Q: The target is L-2,4-diaminobutyric acid acetyltransferase from Alphaproteobacteria.

Target sequence: MPDEATTLSGTDTVPDRSLPAGAADIQIGAPGPEDAAEIHALIAACPPLDTNSLYANLIQCTHFADSCAVARRGGKIVGWISGHRPPGKNDTYFLWQVAVHPDARGKSLPKRMLGDILSRRAQAGVSRLETSITRTNEASWGLFRSVASWLSAPLREELWFDRQRHFGGQHDTEFLVTIGPFAGPKSSG

Starting minibinder: MTKEEKVEEIREKMKEYKKLYRSGELDEYELDDYKIELYAMAYAVSDYDLEKGDELFEKLDKEV

The two are predicted to dock like this:
């Protein structure tokens, strides 16, 4: 097909299940409890992300391992997504945090980790992604607009946690971002 | 920087990234990360109005 015009707005063909050459040096999968201390350190090295207690990271790496992801390069953790299936929302995945080591930028790790999570059996039936973003967090708005384009799904937002009512004036209002409906992960078979 | 200067910065970056991608100097993962940066810039220059940011991004994407 001769039209090689590249658009940035959701029409680029992503290679199928084959990894490009650069992607082969990064492995993505579920965390285990031995990963939590390194994850905790990664988050601390990624301002302005809020840190969690190490114990919270341990719970994420055990009880929620199937809904979280790590990206590794040479045994070192360079990417992290935490998230879960909200109780009572059988079609929804909620993404809490995404962290990427500065040395691993330029490799599309947030989308690659999210794709891995959404392809798992534990995420069968997911057709909506939720996350929470403050109005001025431009990097997150850019990321999740790009995710919506990648999933070919609408993005909607609504006020969720109000600065005064819920945060007592100590944190900016959080908007609930919903992306979906989208087609569930394709299974091989 | 003025709003107009910020818009021109987005246009020039988009032009540069598309050129590098077409020449094989960027792979699709690198281009994807730059696309995220460009969306973020478009939203910021549009005062975080999602519709205006999308319209700006799409307009520039068609131009270059």
């Amino acid at each position: 097909m001769p039209d090689e015009a590249t658009t940035l707005s959701g029409t680029d063909t992503v290679p199928d299940r084959s990894l490009p050459a650069g992607a082969a040096d990064i492995q993505i999968g579920a965390p285990g409890p031995e990963d939590a201390a390194e994850i905790h350190a990664l988050i601390a090295a990624c301002p302005p992300l809020d840190t969690n207690s190490l114990y919270a990271n341990l719970i994420q790496c055990t009880h929620f391992a199937d809904s979280c992801a790590v990206a590794r390069r040479g045994g070192k953790i360079v990417g992290w997504i935490s998230g879960h299936r909200p109780p009572g929302k059988n079609d929804t995945y909620f993404l809490w945090q995404v962290a990427v080591h500065p040395d691993a930028r330029g490799k599309s790790l947030p989308k690659r980790m999210l794709g891995d999570i959404l392809s798992r059996r534990a995420q069968a039936g997911v057709s909506r992604l939720e996350t929470s973003i403050t109005r001025t967090n431009e990097a997150s708005w850019g990321l999740f607009r790009s995710v919506a384009s990648w999933l070919s799904a609408p993005l909607r937002e609504e006020l969720w946690f109000d600065r005064q009512r819920h945060f007592g004036g100590q944190h900016d209002t959080e908007f609930l971002v919903t992306i979906g409906p989208f087609a569930g992960p394709k299974s091989s078979g | 920087m003025t709003k107009e200067e910020k818009v021109e910065e987005i246009r020039e970056k988009m032009k540069e990234y598309k050129k590098l991608y077409r020449s094989g100097e960027l792979d699709e993962y690198e281009l994807d990360d730059y696309k995220i940066e460009l969306y973020a810039m478009a939203y910021a220059v549009s005062d975080y109005d999602l519709e205006k940011g999308d319209e700006l991004f799409e307009k520039l994407d068609k131009e270059v």

A: All structures and binding effects here are computed predictions, not measurements.

Q: The first round is D32I. Binder D32, in helix 2, hydrogen-bonds to target S108 and forms a salt bridge with K111. What does isoleucine do?

A: Predicted binding is far weaker than for the starting template, and the binder has no reliable placement. Isoleucine offers neither a charge nor a side-chain hydrogen bond, which probably leaves this polar site unsatisfied.

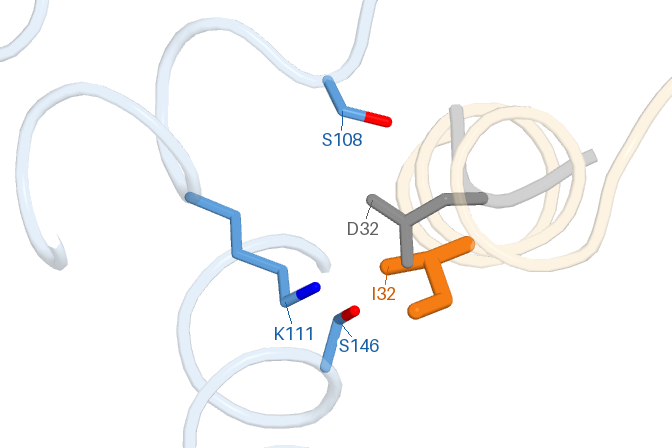
D32I beside target S108, K111 and S146, with the old side chain gray, the new one orange and target residues blue. Throughout, dashed lines are the polar contacts of just the one model drawn; the description keeps to bonds found in a majority of the models.

Q: Binder A40, also in helix 2, rests against target E138. How does A40N fare?

A: It ranks lower, with an uncertain binding geometry. Asparagine may be too large for the space alanine occupies.

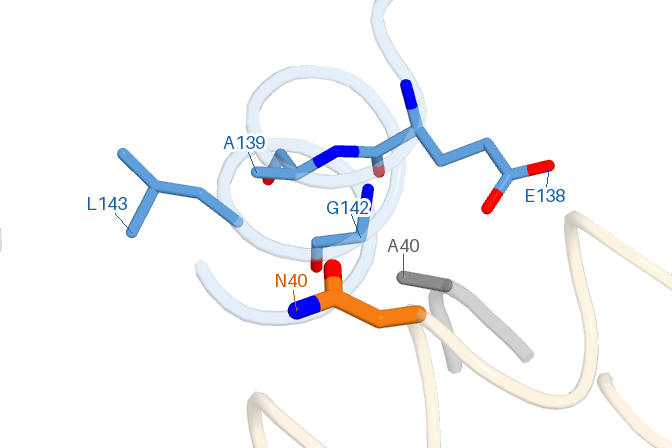
A40N with target E138, A139, G142 and L143.

Q: E30, in binder helix 2, only grazes target G106. What about reversing its charge with E30K?

A: The replacement is predicted to be tolerated, without a gain, so the template stays. K30 makes a backbone-to-backbone hydrogen bond with G106, which needs no particular side chain. Binder Y29 gains target P15, while binder L31 and Y43 lose target L8 and G142, respectively.

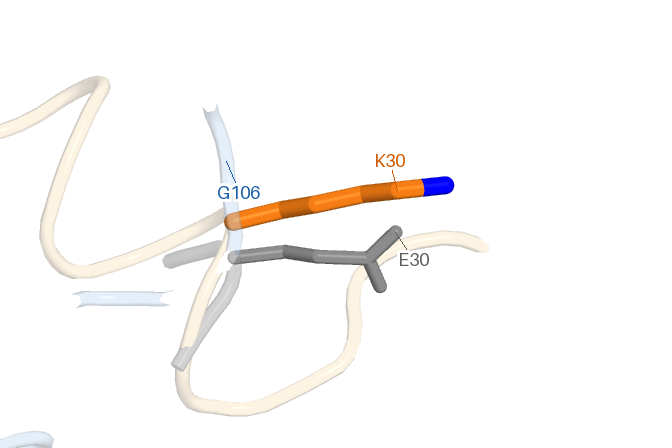
E30K beside target G106.

Q: And E30A, trimming that glutamate near target G106?

A: Predicted binding is essentially unchanged. The same backbone bond appears, and the binder shifts, taking its M14, K18 and Y21 away from target T6 and L8. Both the glutamate and those helix 1 contacts seem dispensable.

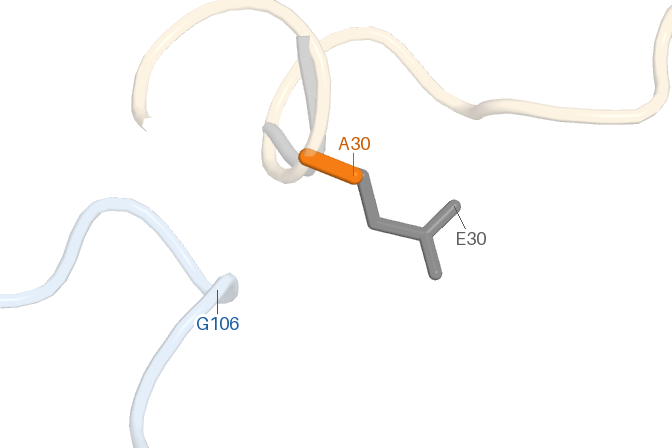
E30A beside target G106.

Q: What does E30N do at the same spot?

A: It is predicted to bind far worse, and no dependable complex emerges. The contacts do not explain this. Asparagine suits helices less well than glutamate, lysine or alanine, which may contribute.

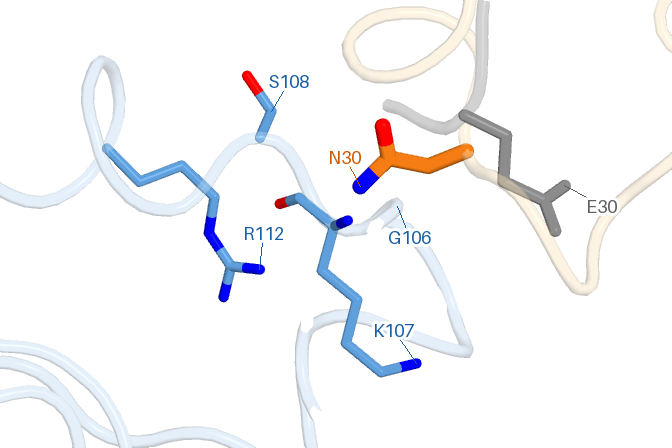
E30N overlaid on the template's pose, with target G106, K107, S108 and R112.

Q: Binder I36, midway along helix 2, lies against target G142, L143 and S146. What happens with I36E?

A: It ranks about level with the template and is not kept. E36 still touches L143 and S146 in a shifted pose. Binder Y39 gains a hydrogen bond to target S149, and binder Y43 reaches target E138 and the R135 backbone, while helix 1 loses its contacts. These gains may offset the loss of isoleucine.

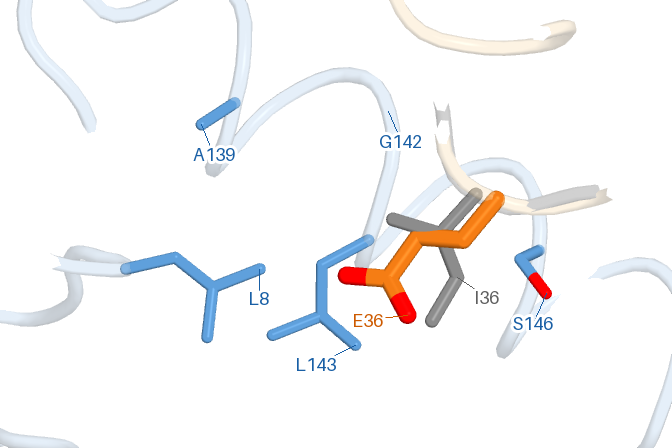
I36E with the old binder overlaid on the new pose, near target G142, L143 and S146.

Q: Binder Y29, early in helix 2, nestles among target P20, A23, K107, S108 and R112. How does Y29D compare?

A: Predicted binding is weaker, and the binder's position is unresolved. A short, charged aspartate probably cannot cover the surface that the aromatic ring does.

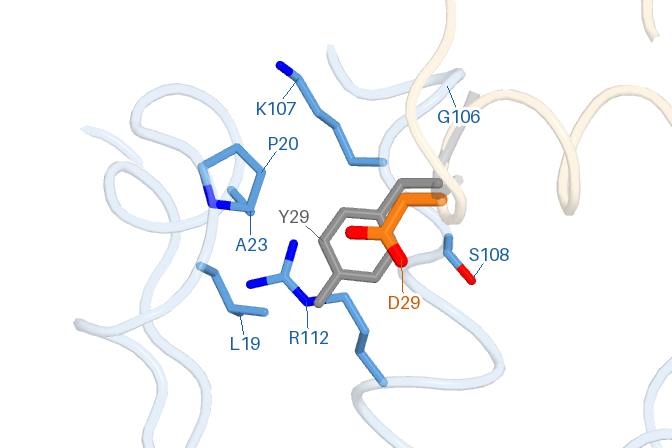
Y29D among target P20, A23, K107, S108 and R112.

Q: Back at the binder alanine facing target E138, what about A40Q?

A: This ranks far lower, without a trustworthy pose. Both amides do worse than alanine, the longer one more so, suggesting limited room against the target helix.

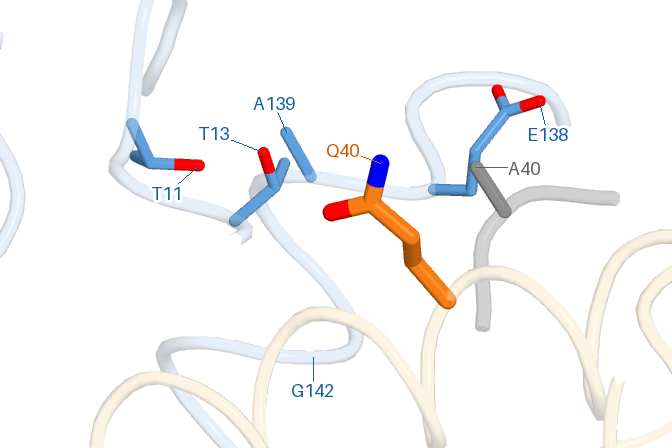
A40Q near target E138, A139 and G142.

Q: Binder E28 begins helix 2 and touches target P15. What is the effect of E28I?

A: It is predicted to be damaging, and the new contacts cannot be assigned. Touching a proline evidently need not mean that a hydrophobic side chain fits better.

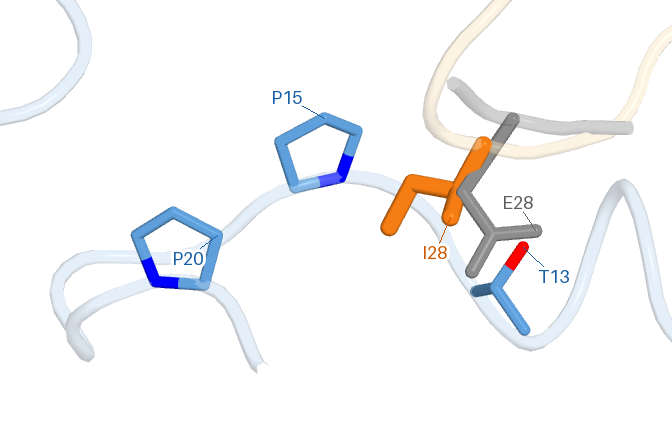
E28I with target T13, P15 and P20.

Q: I36L puts an isomer of isoleucine against target G142, L143 and S146. How does it rank?

A: Far lower, with no clear docking arrangement. Since glutamate is tolerated here, hydrophobicity alone cannot account for this. Leucine's different branching may fit the target helix poorly.

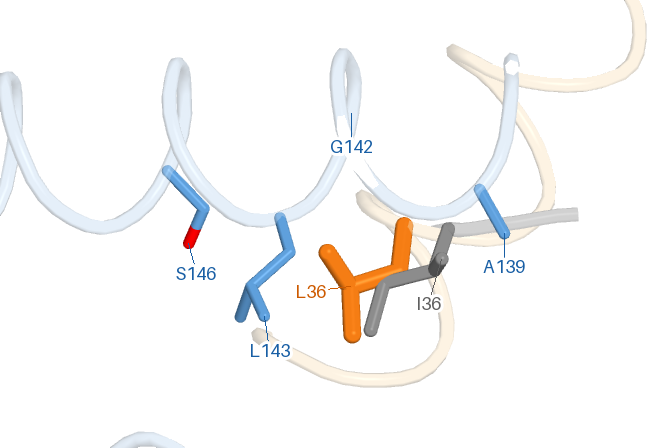
I36L against target A139, G142, L143 and S146.

Q: What about E28L, at the binder glutamate beside target P15?

A: Predicted binding is much weaker, and the pose is uncertain. Two hydrophobic replacements now fare poorly here. Glutamate may stabilize the start of the helix or suit the solvent exposure, though the contacts do not settle it.

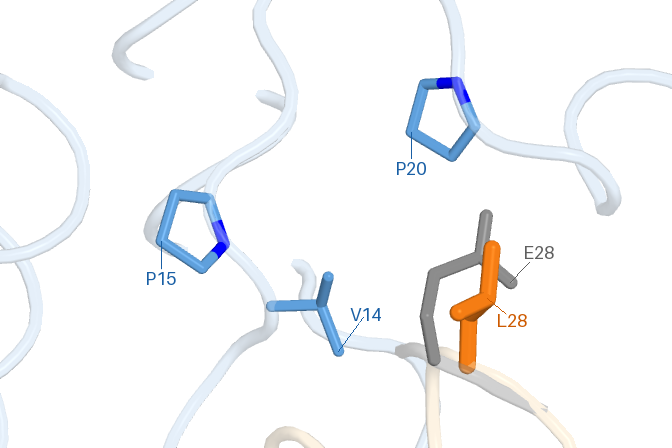
E28L with target V14, P15 and P20.

Q: D32T offers a hydroxyl where the binder's aspartate meets target S108 and K111. What follows?

A: The variant is predicted to bind far worse and cannot be placed reliably. Threonine can hydrogen-bond but, like isoleucine, is uncharged and beta-branched. The lost salt bridge is a likely common cause.

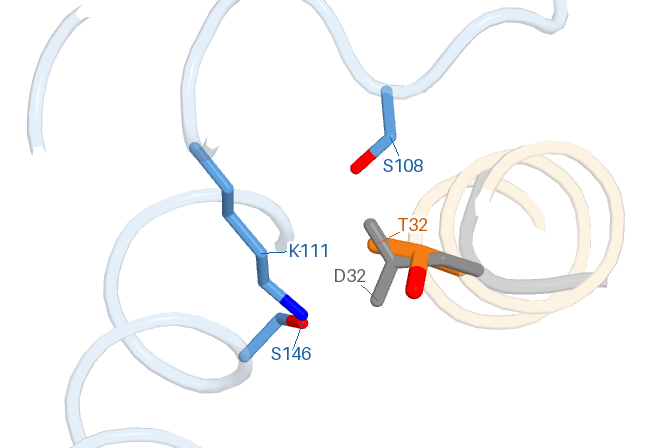
D32T overlaid on the template's pose, with target S108, K111 and S146.

Q: Binder D33, in helix 2, hydrogen-bonds to the backbone of target loop residues G106 and K107. How does D33R do?

A: It ranks lower, leaving the geometry in doubt. Arginine's side chain cannot accept hydrogen bonds from backbone amides, and this already basic loop may repel it.

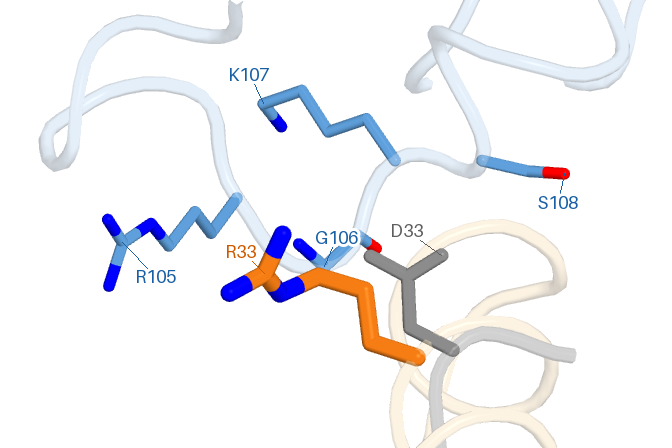
D33R overlaid on the template's pose, with target R105, G106, K107 and S108.

Q: And I36Q, at the binder's contact with target G142, L143 and S146?

A: Predicted binding is weaker, with no well-defined complex. Glutamine resembles the tolerated glutamate in shape, so the negative charge may be what compensates for losing isoleucine.

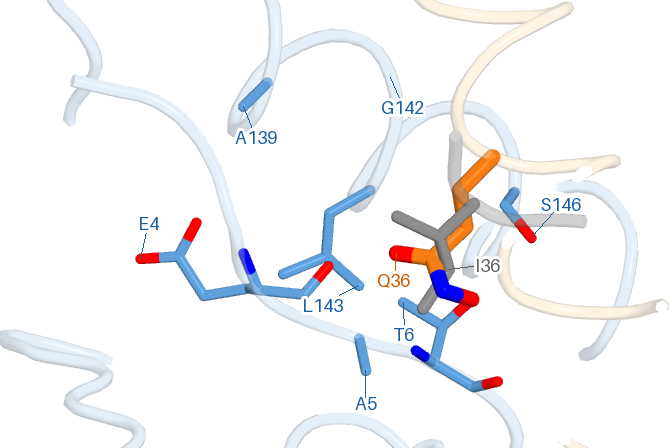
I36Q near target A139, G142, L143 and S146.

Q: Binder Y39, in helix 2, sits against target G142, R145 and S146. What does removing its hydroxyl with Y39F do?

A: The design is predicted to bind far better and becomes the template. F39 keeps G142 and R145 as the binder shifts. Binder Y43 now touches target E138 and hydrogen-bonds to W141 and the R135 backbone, while helix 1 releases target T6 and L8. Losing the hydroxyl may let the ring settle without burying a polar group. I36E shares several of these changes without a gain, so they probably are not the whole explanation.

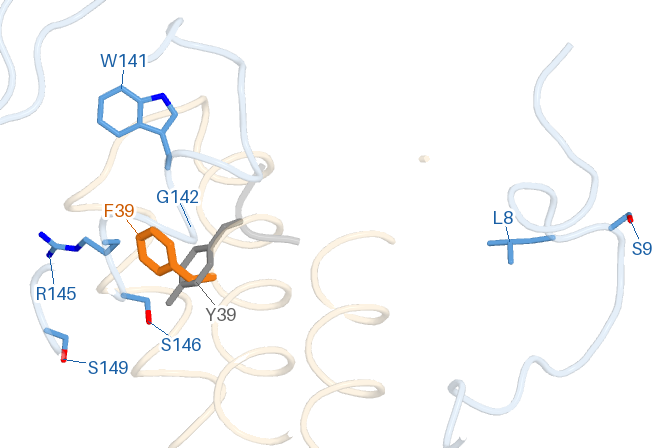
Y39F with target W141, G142, R145, S146 and S149.

Q: On this template, Y43D replaces the helix 2 tyrosine that meets target R135, E138 and W141. What is the result?

A: It ranks far lower, so Y43 stays. D43 touches W141 and forms a salt bridge with target R145, but the pose moves and binder Y48 loses target T136 and E138. The new charge pair apparently cannot replace the ring's reach and hydrogen bonds.

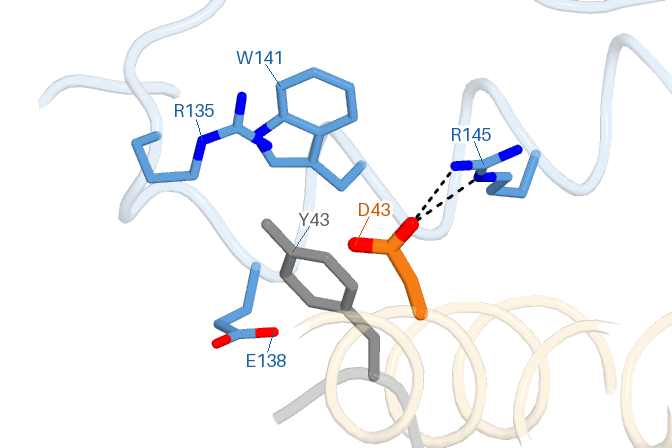
Y43D with target R135, E138, W141 and R145.

Q: Binder L50, in helix 3, contacts target W141. How does L50Y fare?

A: It is predicted to be advantageous and is carried forward. With another shift in pose, Y50 keeps W141 and adds target R145 and L155. The broader ring probably covers more of this patch, including arginine's flat face.

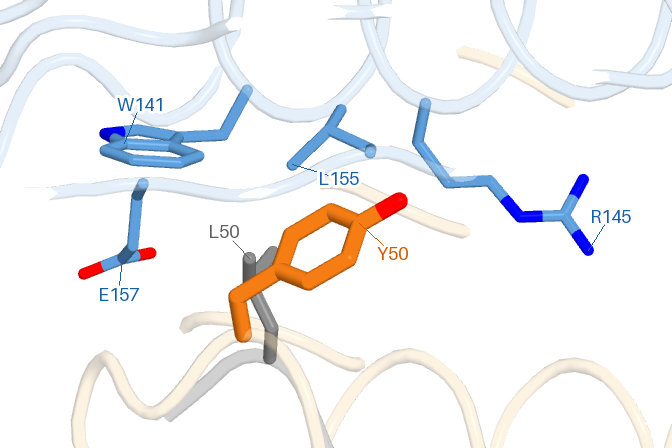
L50Y with target W141, R145, L155 and E157.

Q: Which design ranks highest overall?

A: Y39F/L50Y, which is predicted to bind far better than the start and has a confidently modelled interface.

Its sequence: MTKEEKVEEIREKMKEYKKLYRSGELDEYELDDYKIELFAMAYAVSDYDYEKGDELFEKLDKEV

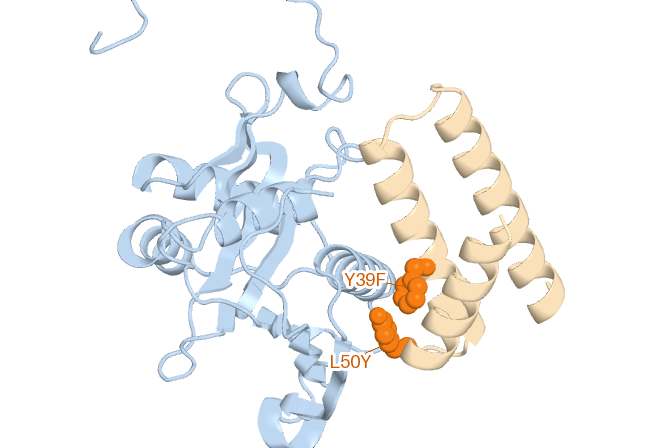
The whole final complex, with the target pale blue, the binder pale orange and the Y39F/L50Y side chains as orange spheres.

Q: What does this target want from a binder?

A: The predictions favor an interface carried by binder helix 2, with acidic residues facing the target's basic patch: D32 for target S108 and K111, and D33 for the loop backbone from G106 to S108. Nearby, they favor a large ring at binder position 29 and glutamate over hydrophobic residues at 28. Against the target helix, binder position 36 takes isoleucine or glutamate, and 40 does best as a small alanine.

Around target W141 and R145, they favor aromatic binder residues: phenylalanine at 39 and tyrosines at 43 and 50. Binder D54 and E58 also pair with R145, though their contribution is untested, and helix 1 contacts appear unnecessary. The predictions argue against removing the acids at 32 and 33, exchanging the rings at 29 or 43 for aspartate, enlarging 40 to an amide, or placing asparagine at 30 and leucine or glutamine at 36.